A nanobody against a DUF2790 protein from Pseudomonas

Let us begin with a tyrosine. It sits in a loop of our target, a DUF2790 domain-containing protein from Pseudomonas, and the starting nanobody meets it with both side-chain packing and hydrogen bonds from its backbone. Every structure here is a prediction, and every effect on binding is computed from those models rather than measured.

Here is the target: MKTLKAILAISMFTVSSFAMSAGFDKDPGRLIEENQRAMEAYAAELGKPAPKVEKYRYGMELDVVKVISVTRKAKVCGVVPARMTFLDSKGELQTVEYQTVGGGCPRG

And here is the starting binder: EVQLVESGGGLVQAGESLRLSCAASGSISDAKEAGWYRQPPGKQREGVAAILVRDVEVYAESVKGRFAISKANAKNTVYLQMNSLRPEDTAVYYCKVYIGGRNYWGQGTQVTVSS

A model of the two together, with the target as the first chain:
């Protein structure tokens, strides 16, 4: 652990930071937030607005030309949100949010 | 033109499992959607599970944790493993593939779950 002058106040914080750090790949909300920040940065590098996020509906005809990102599945057994960001045929970034089964479930 | 044939339906008791198969007459590796819909008695057809591009799997809330979708591109076949079946899962199950800008549907297979 690196020591800085602010670290004296951080000693209580390091216990919390360690616990939070160790568990975050099992937090589907954090995975969504990480993906959102990454896609905002990606869009900014291209000079584009952040992609609009739309909930997936069955029967939706997605105009996918190129997939940019798919969120990692949280390591839990159960339903988790996930996102796919892609370029459409107009060159615009789009994001869909859908429900899927987490990476911690056995499959049959 | 792609033809889809479902199989694996039947009558089972609540809590049992079934596996549905959907055999396609042509390649489905480039499908933008390959999945399953169902129509319960007296209700509108609803989505159950689908595989989208990049093997993204989507599931309806009512079947999460009980059903698992898979696709075998080499066999041009989509599967639906249905575990812990409930009477509410009773429906005609339809395979759907969206490929080449067109939707293709199977004729359906009946699944009946008795209490």
């Amino acid at each position: 652990m690196k020591t800085l002058k602010a670290i004296l106040a951080i000693s209580m914080f390091t216990v919390s930071s360690f616990a939070m750090s160790a568990g975050f790949d099992k937090d589907p909300g954090r995975l969504i937030e990480e993906n959102q920040r990454a896609m905002e940065a990606y869009a900014a590098e291209l000079g584009k607005p952040a992609p609009k996020v739309e909930k997936y509906r069955y029967g939706m005809e997605l105009d996918v030309v190129k997939v940019i990102s798919v969120t990692r599945k949280a390591k839990v057994c159960g339903v988790v949100p996930a996102r796919m960001t892609f370029l459409d045929s107009k060159g615009e970034l789009q994001t869909v949010e859908y429900q899927t089964v987490g990476g911690g479930c056995p499959r049959g | 033109e792609v033809q889809l044939v479902e199989s694996g339906g039947g009558l089972v008791q609540a809590g049992e499992s079934l596996r549905l198969s959907c055999a396609a007459s042509g390649s489905i590796s480039d499908a933008k959607e390959a999945g399953w819909y169902r129509q319960p008695p007296g209700k509108q057809r609803e989505g159950v599970a689908a595989i989208l591009v990049r093997d993204v799997e989507v599931y309806a809330e009512s079947v999460k944790g009980r059903f698992a979708i898979s696709k075998a591109n080499a066999k041009n076949t989509v599967y639906l493993q249905m575990n812990s079946l409930r009477p509410e899962d009773t429906a005609v199950y339809y395979c759907k593939v969206y490929i080449g800008g067109r939707n293709y549907w199977g004729q359906g297979t009946q699944v009946t779950v008795s209490s």

We number sequentially along each chain, without an antibody numbering scheme, which makes our tyrosine target Y58. The binder's CDR2 runs past it and past target Y56, and pairs with the target strand around Q99. CDR1 and CDR3 reach target V64 and E61, respectively. All substitutions are in the binder. Each round is compared with the best so far, the working design, and its substitutions are carried forward only if they improve on it.

In the first round we have V to S at position 53 and Y to F at position 59, both in CDR2, with N to H at position 103 in CDR3. This variant is predicted to lose a great deal of affinity. Binder V53 lay against target V64 and M84, Y59 against target T100 and V101, and N103 hydrogen-bonded to target E61. Serine may suit that greasy first patch poorly, but the variant has no reliable pose, and we cannot separate the three effects.

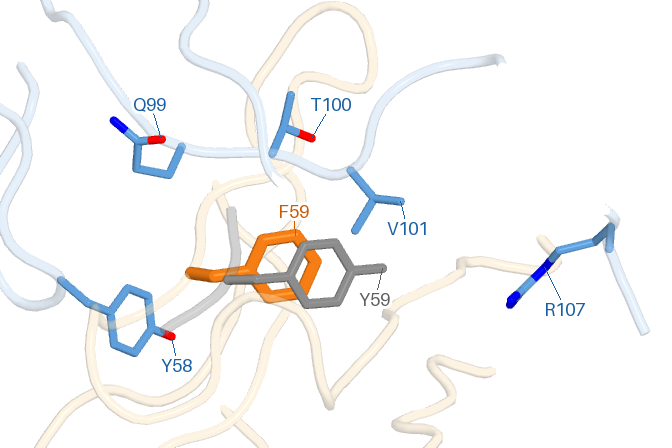
Y to F at position 59 is shown near target Y58, Q99, T100 and V101, with the old side chain gray, the new one orange and the target's residues blue. Here and below, any dashes link polar atoms that lie close in one sampled model; the text goes by what most predictions agree on, which may be fewer bonds.

Next come A to Y at position 50, V to F at position 53 and R to Y at position 54, all in CDR2. With these, the binder is expected to rank far below the working design. Binder A50 only grazed target Y58, while V53 and R54 rested on hydrophobic side chains, R54 on target V67. Three new rings may be too much bulk, though the model cannot place them with confidence.

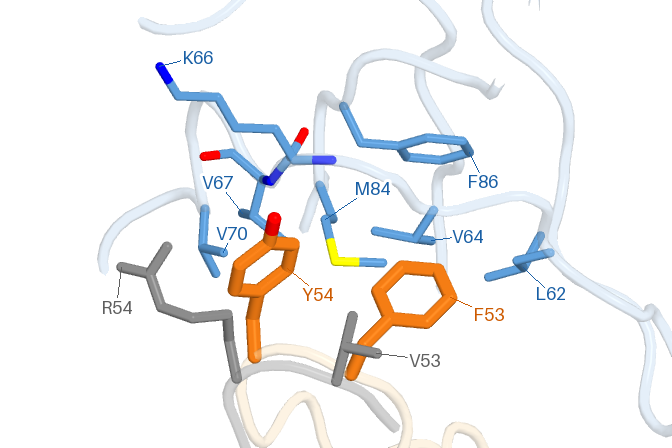
V to F at position 53 and R to Y at position 54 are laid onto the earlier pose, near target V64, V67 and M84.

Now take V to K at position 56, in CDR2. This change sharply decreases predicted affinity. The valine sat against target V70 and Y98, and with lysine no dependable pose emerges. The likely reason is that a long, charged side chain is a poor replacement at a compact hydrophobic contact.

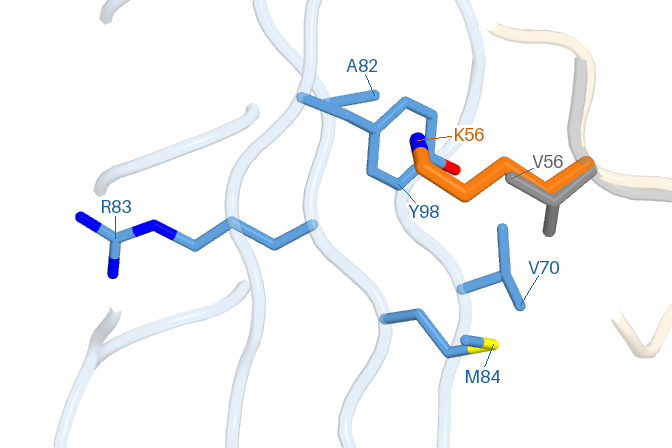
V to K at position 56 is laid onto the earlier pose, near target V70, M84 and Y98.

Round four pairs L to M at position 52 with V to Y at position 58, both in CDR2. Modelled recognition of the target is much poorer. Binder L52 leaned on target Y56, and V58 nestled among target Y56, Y58 and Y98. Another ring might crowd those tyrosines, but the new arrangement is uncertain and the methionine may contribute.

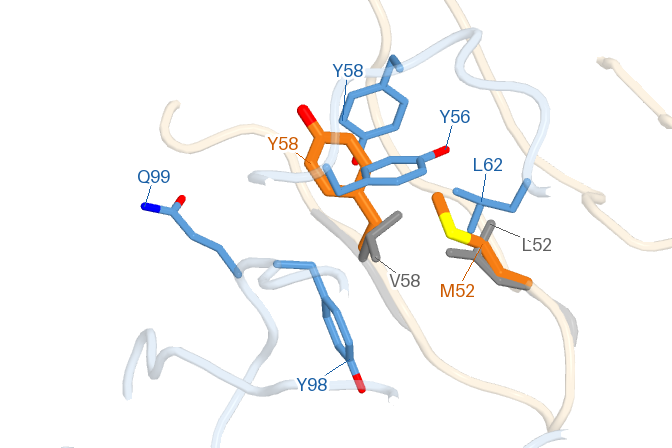
V to Y at position 58 and L to M at position 52 are laid onto the earlier pose, among target Y56, Y58 and Y98.

Then we have K to A at position 32 in CDR1, A to L at position 50 and L to R at position 52. The variant loses much of its predicted affinity. Alanine cannot make the lysine's hydrogen bond to the backbone of target V64, and the other two bring bulk and charge toward target Y58 and Y56. Without a trustworthy pose, any of these could be responsible.

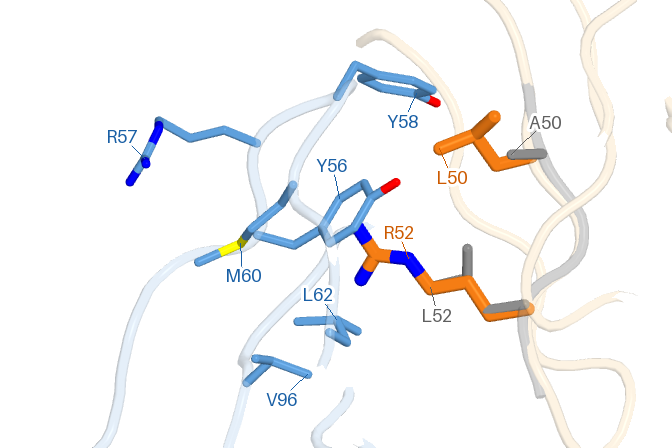
L to R at position 52 and A to L at position 50 are laid onto the earlier pose, near target Y56 and Y58.

What about K to Y at position 32, alone? The prediction puts this binder far below the working design, with no settled pose. We can infer that a flexible, positive side chain reaches the backbone of target V64 in a way that a rigid ring does not.

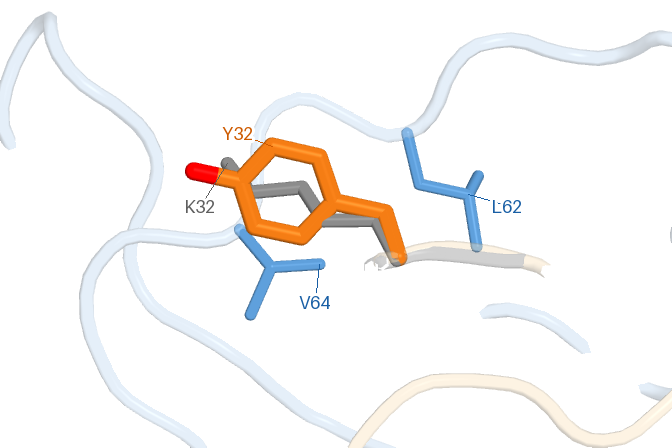
K to Y at position 32 is laid onto the earlier pose, beside target L62 and V64.

Round seven brings V to Y at position 53 and R to S at position 54. Together they greatly decrease computed affinity. The new contacts are unknown, but tyrosine may fit badly at target V64 and M84, and serine lacks the long carbon stem that arginine can lay against target V67.

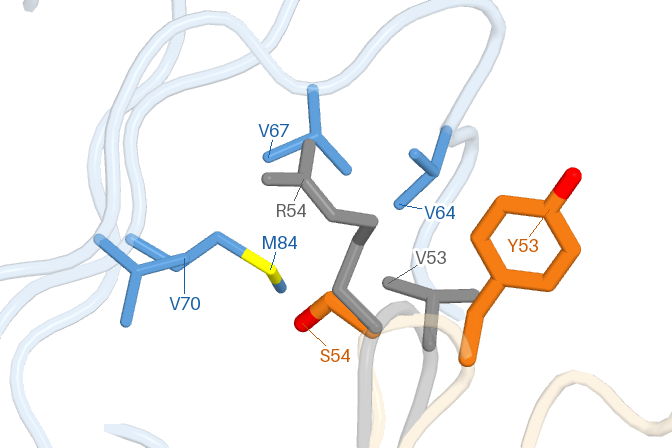
V to Y at position 53 and R to S at position 54 are laid onto the earlier pose, near target V64, V67 and M84.

Now consider L to Q at position 52, Y to F at position 59 and, in CDR3, Y to E at position 98. Predicted recognition is far poorer, and the binder cannot be placed reliably. The binder's own Y98 rested against target E61, so a glutamate there may be repelled. Glutamine also offers target Y56 a more polar partner than leucine did.

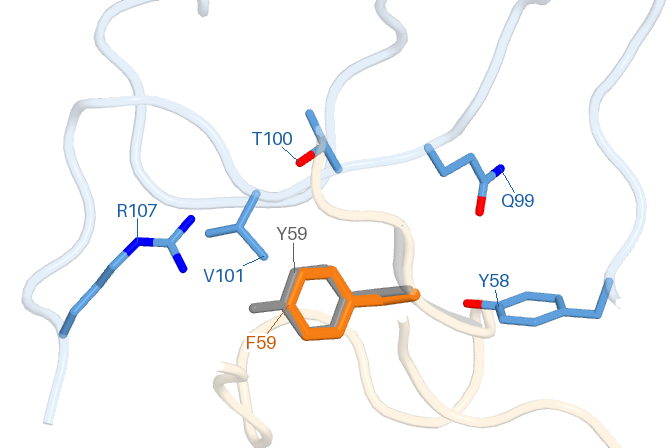
Y to F at position 59 is laid onto the earlier pose, near target Y58, Q99, T100 and V101.

Round nine is E to M at position 33, in CDR1. This variant is computed to lose affinity heavily. The glutamate only brushed target Y56, and the variant yields no clear pose, so the contacts do not explain the result.

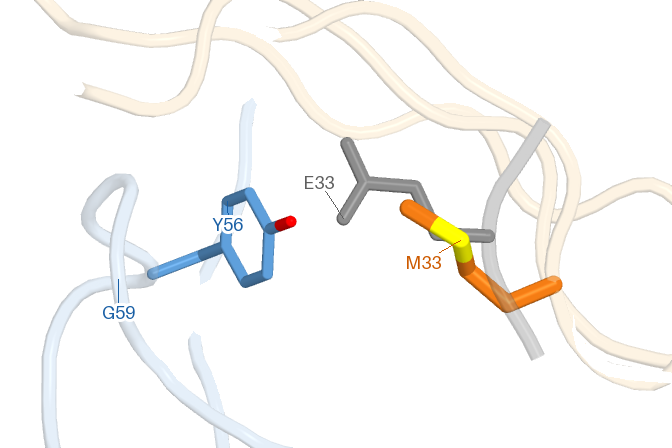
E to M at position 33 is shown with target Y56 and G59.

Back in CDR2, we have L to F at position 52, V to A at position 58 and Y to K at position 59. The binder is expected to fall far below the working design. Alanine would fill less of the space among the target's tyrosines, and lysine removes the ring that lay on target T100 and V101. Both remain guesses, since the pose is unresolved.

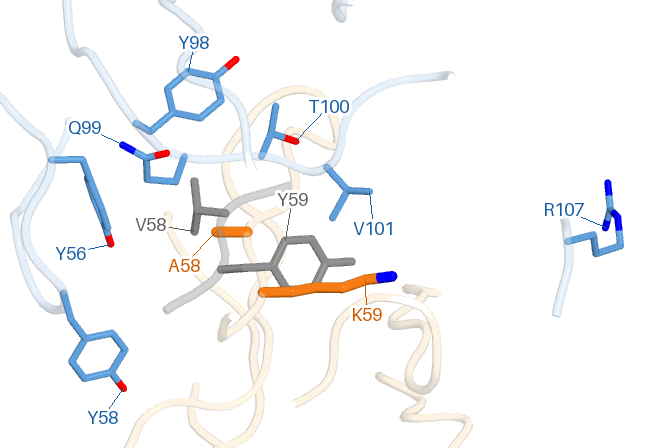
V to A at position 58 and Y to K at position 59 are shown with target Y56, Y58, Y98, T100 and V101.

Round eleven combines L to I at position 52 with Y to T at position 59. The pair greatly increases predicted affinity. Isoleucine still meets target Y56. Threonine retains the hydrogen bonds from its backbone to target Y58 and Q99, keeps the packing on target T100 and V101, and adds target V79. Elsewhere, binder K32, V58 and N103 lose their hydrogen bonds to the target. Both new residues branch at the beta carbon, which may steady an extended CDR2, though neither can take the credit alone. Both enter the working design.

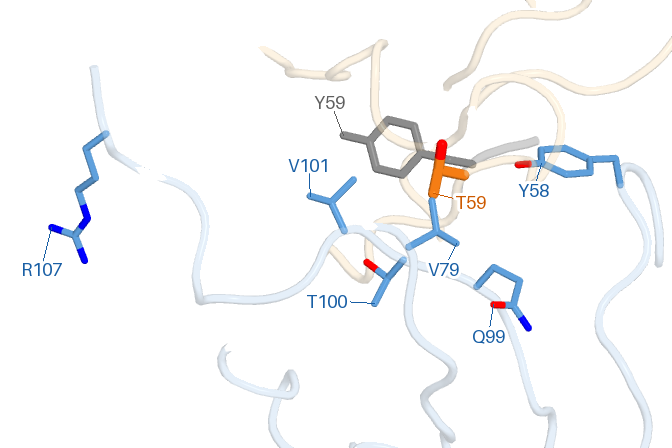
Y to T at position 59 is shown with target Y58, V79, Q99, T100 and V101.

On that background come A to G at position 50 and V to F at position 58. Modelled recognition is much poorer, with no convincing pose. Glycine gives up a light touch on target Y58 and may loosen the backbone, while phenylalanine may not fit where valine sat among the target's tyrosines.

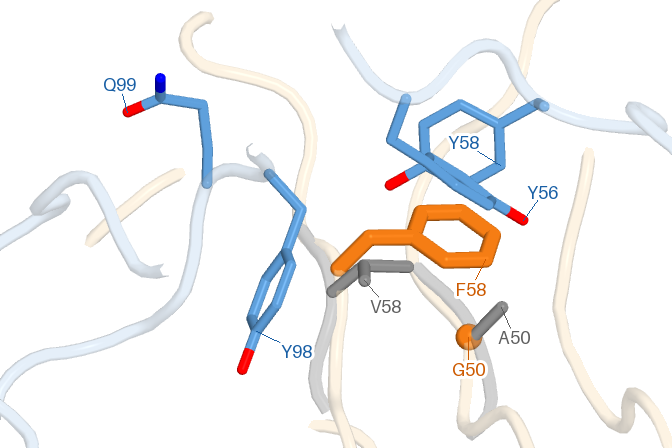
V to F at position 58 and A to G at position 50 are laid onto the earlier pose, near target Y56, Y58 and Y98.

Next are I to L at position 52 and V to P at position 58. The variant suffers a large predicted loss of affinity. Leucine still contacts target Y56. Proline keeps target Y56 and Y98, but exchanges packing against target Y58 for a backbone hydrogen bond. Although binder V56 picks up target M84, binder E57 loses a salt bridge to target K73, and binder T59 leaves target V79. This suggests a shift along CDR2.

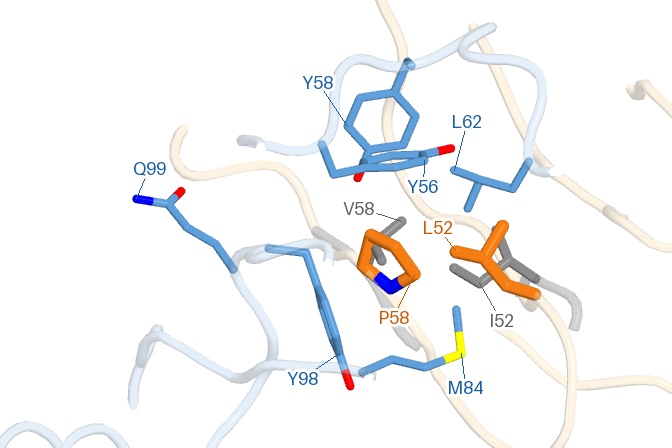
V to P at position 58 and I to L at position 52 are shown with target Y56, Y58 and Y98.

Round fourteen has K to R at position 32, Y to W at position 98 and N to H at position 103. With these, the binder is predicted to rank above the working design. Beforehand, binder K32 and N103 had no stable contact, and binder Y98 only skimmed target E61. Now arginine restores the hydrogen bond to the backbone of target V64, both new rings press against target E61, and histidine hydrogen-bonds to it too. We carry all three forward without knowing their separate shares.

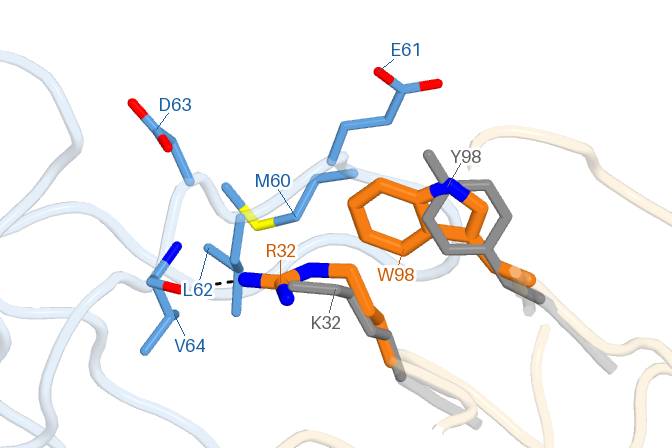
Y to W at position 98 and K to R at position 32 are shown with target E61, L62 and V64.

Then come R to A at position 54 and T to L at position 59. These steeply decrease computed affinity. Alanine still reaches target V67. Leucine, however, makes only glancing contacts, giving up the packing on target V79 and T100 and the backbone pairing with target Q99. Other contacts rearrange, and binder I52 leaves target Y56. The disturbed pairing is a plausible cause.

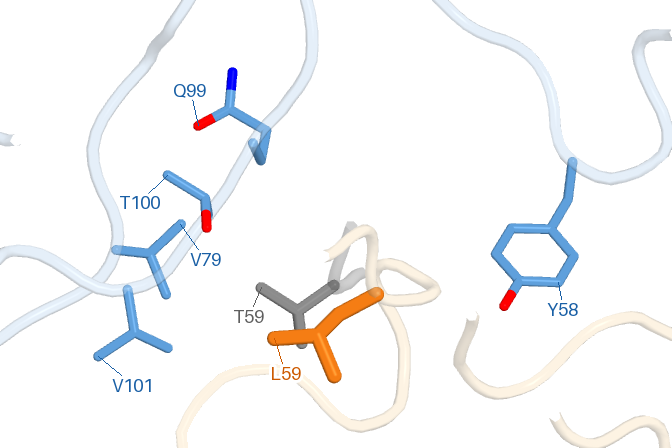
T to L at position 59 is shown with target Y58, V79, Q99 and T100.

Now take A to V at position 50. Predicted recognition is better. Alanine hardly reached target Y56 and Y58, whereas valine sits against both. Its two extra methyl groups probably fill a small gap beside the rings, and it joins the working design.

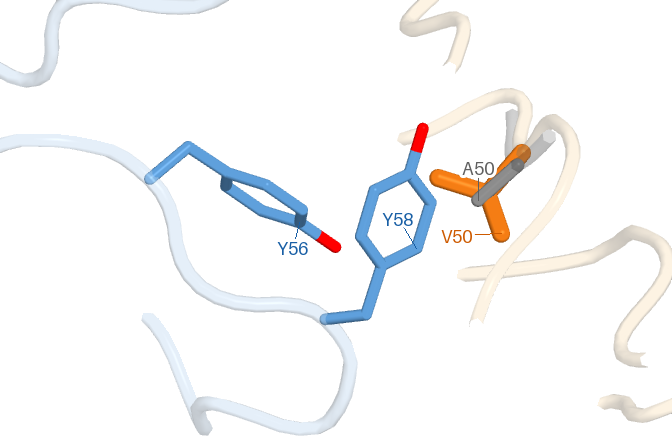
A to V at position 50 is shown with target Y56 and Y58.

Round seventeen brings V to Y at position 53, R to W at position 54 and T to Y at position 59. The variant is modelled to lose a lot of affinity. Binder Y53 trades target M84 for V67, W54 adds target V70, and Y59 loses target V79 and the hydrogen bond to target Y58. The new contacts apparently do not repay the lost ones.

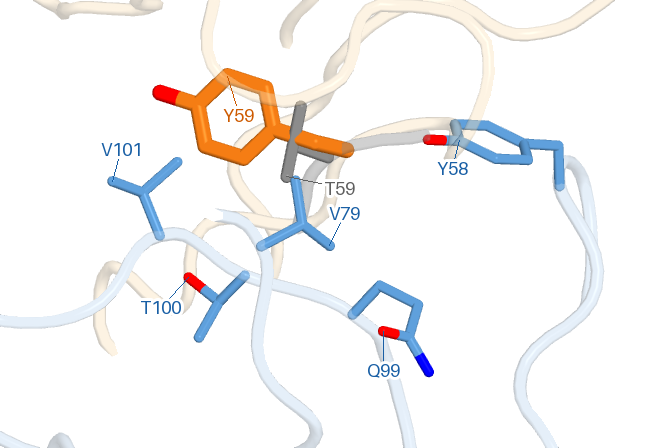
T to Y at position 59 is shown with target Y58, V79, Q99 and T100.

Consider I to K at position 52, E to D at position 57 and W to D at position 98. This binder is expected to rank far below the working design, and its pose is uncertain. Lysine brings charge to target Y56, the shorter acid in CDR2 may struggle to reach target K73, and the acid in CDR3 may repel target E61.

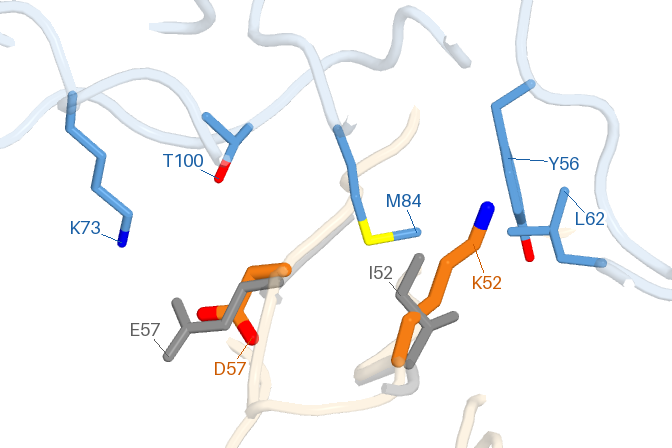
E to D at position 57 and I to K at position 52 are laid onto the earlier pose, near target Y56, K73 and T100.

The best design, then, is the one from round sixteen, carrying R32, V50, I52, T59, W98 and H103. Its interface is confidently modelled, and it is predicted to bind far better than the start.

Here is its sequence: EVQLVESGGGLVQAGESLRLSCAASGSISDAREAGWYRQPPGKQREGVAVIIVRDVEVTAESVKGRFAISKANAKNTVYLQMNSLRPEDTAVYYCKVWIGGRHYWGQGTQVTVSS

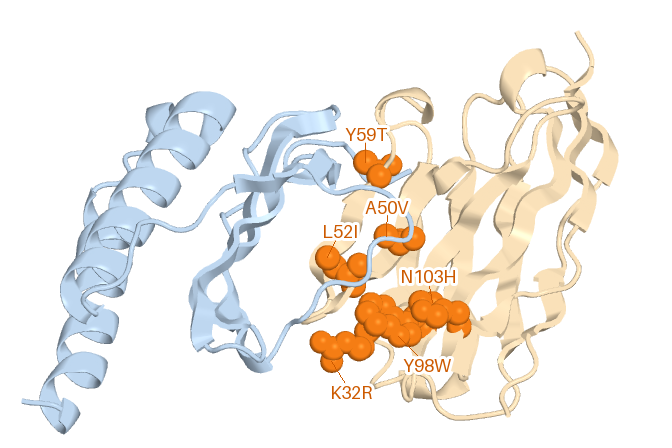
The whole final complex is shown with the target pale blue, the binder pale orange and the side chains that differ from the start as orange spheres.

So what does this target want? The predictions favor compact, beta-branched side chains along the binder's CDR2. V50, I52 and V58 meet the target's tyrosines, V53 covers target V64 and M84, and V56 covers target V70 and Y98. Binder T59 pairs with the target strand while reaching target V79. Around them, the best design keeps R54 on target V67, E57 paired with target K73, and framework Y37, V48 and A60 at target Y58. In the other binder loops, the predictions favor a long, positive side chain at position 32, and rings at positions 98 and 103 against target E61.

They disfavor lysine at binder position 56, tyrosine at 32 and methionine at 33, each tested alone. Less certainly, because those substitutions came in groups, they disfavor new aromatic rings in CDR2, replacing the valine at 58, positive charge at 52 and an acid at 98.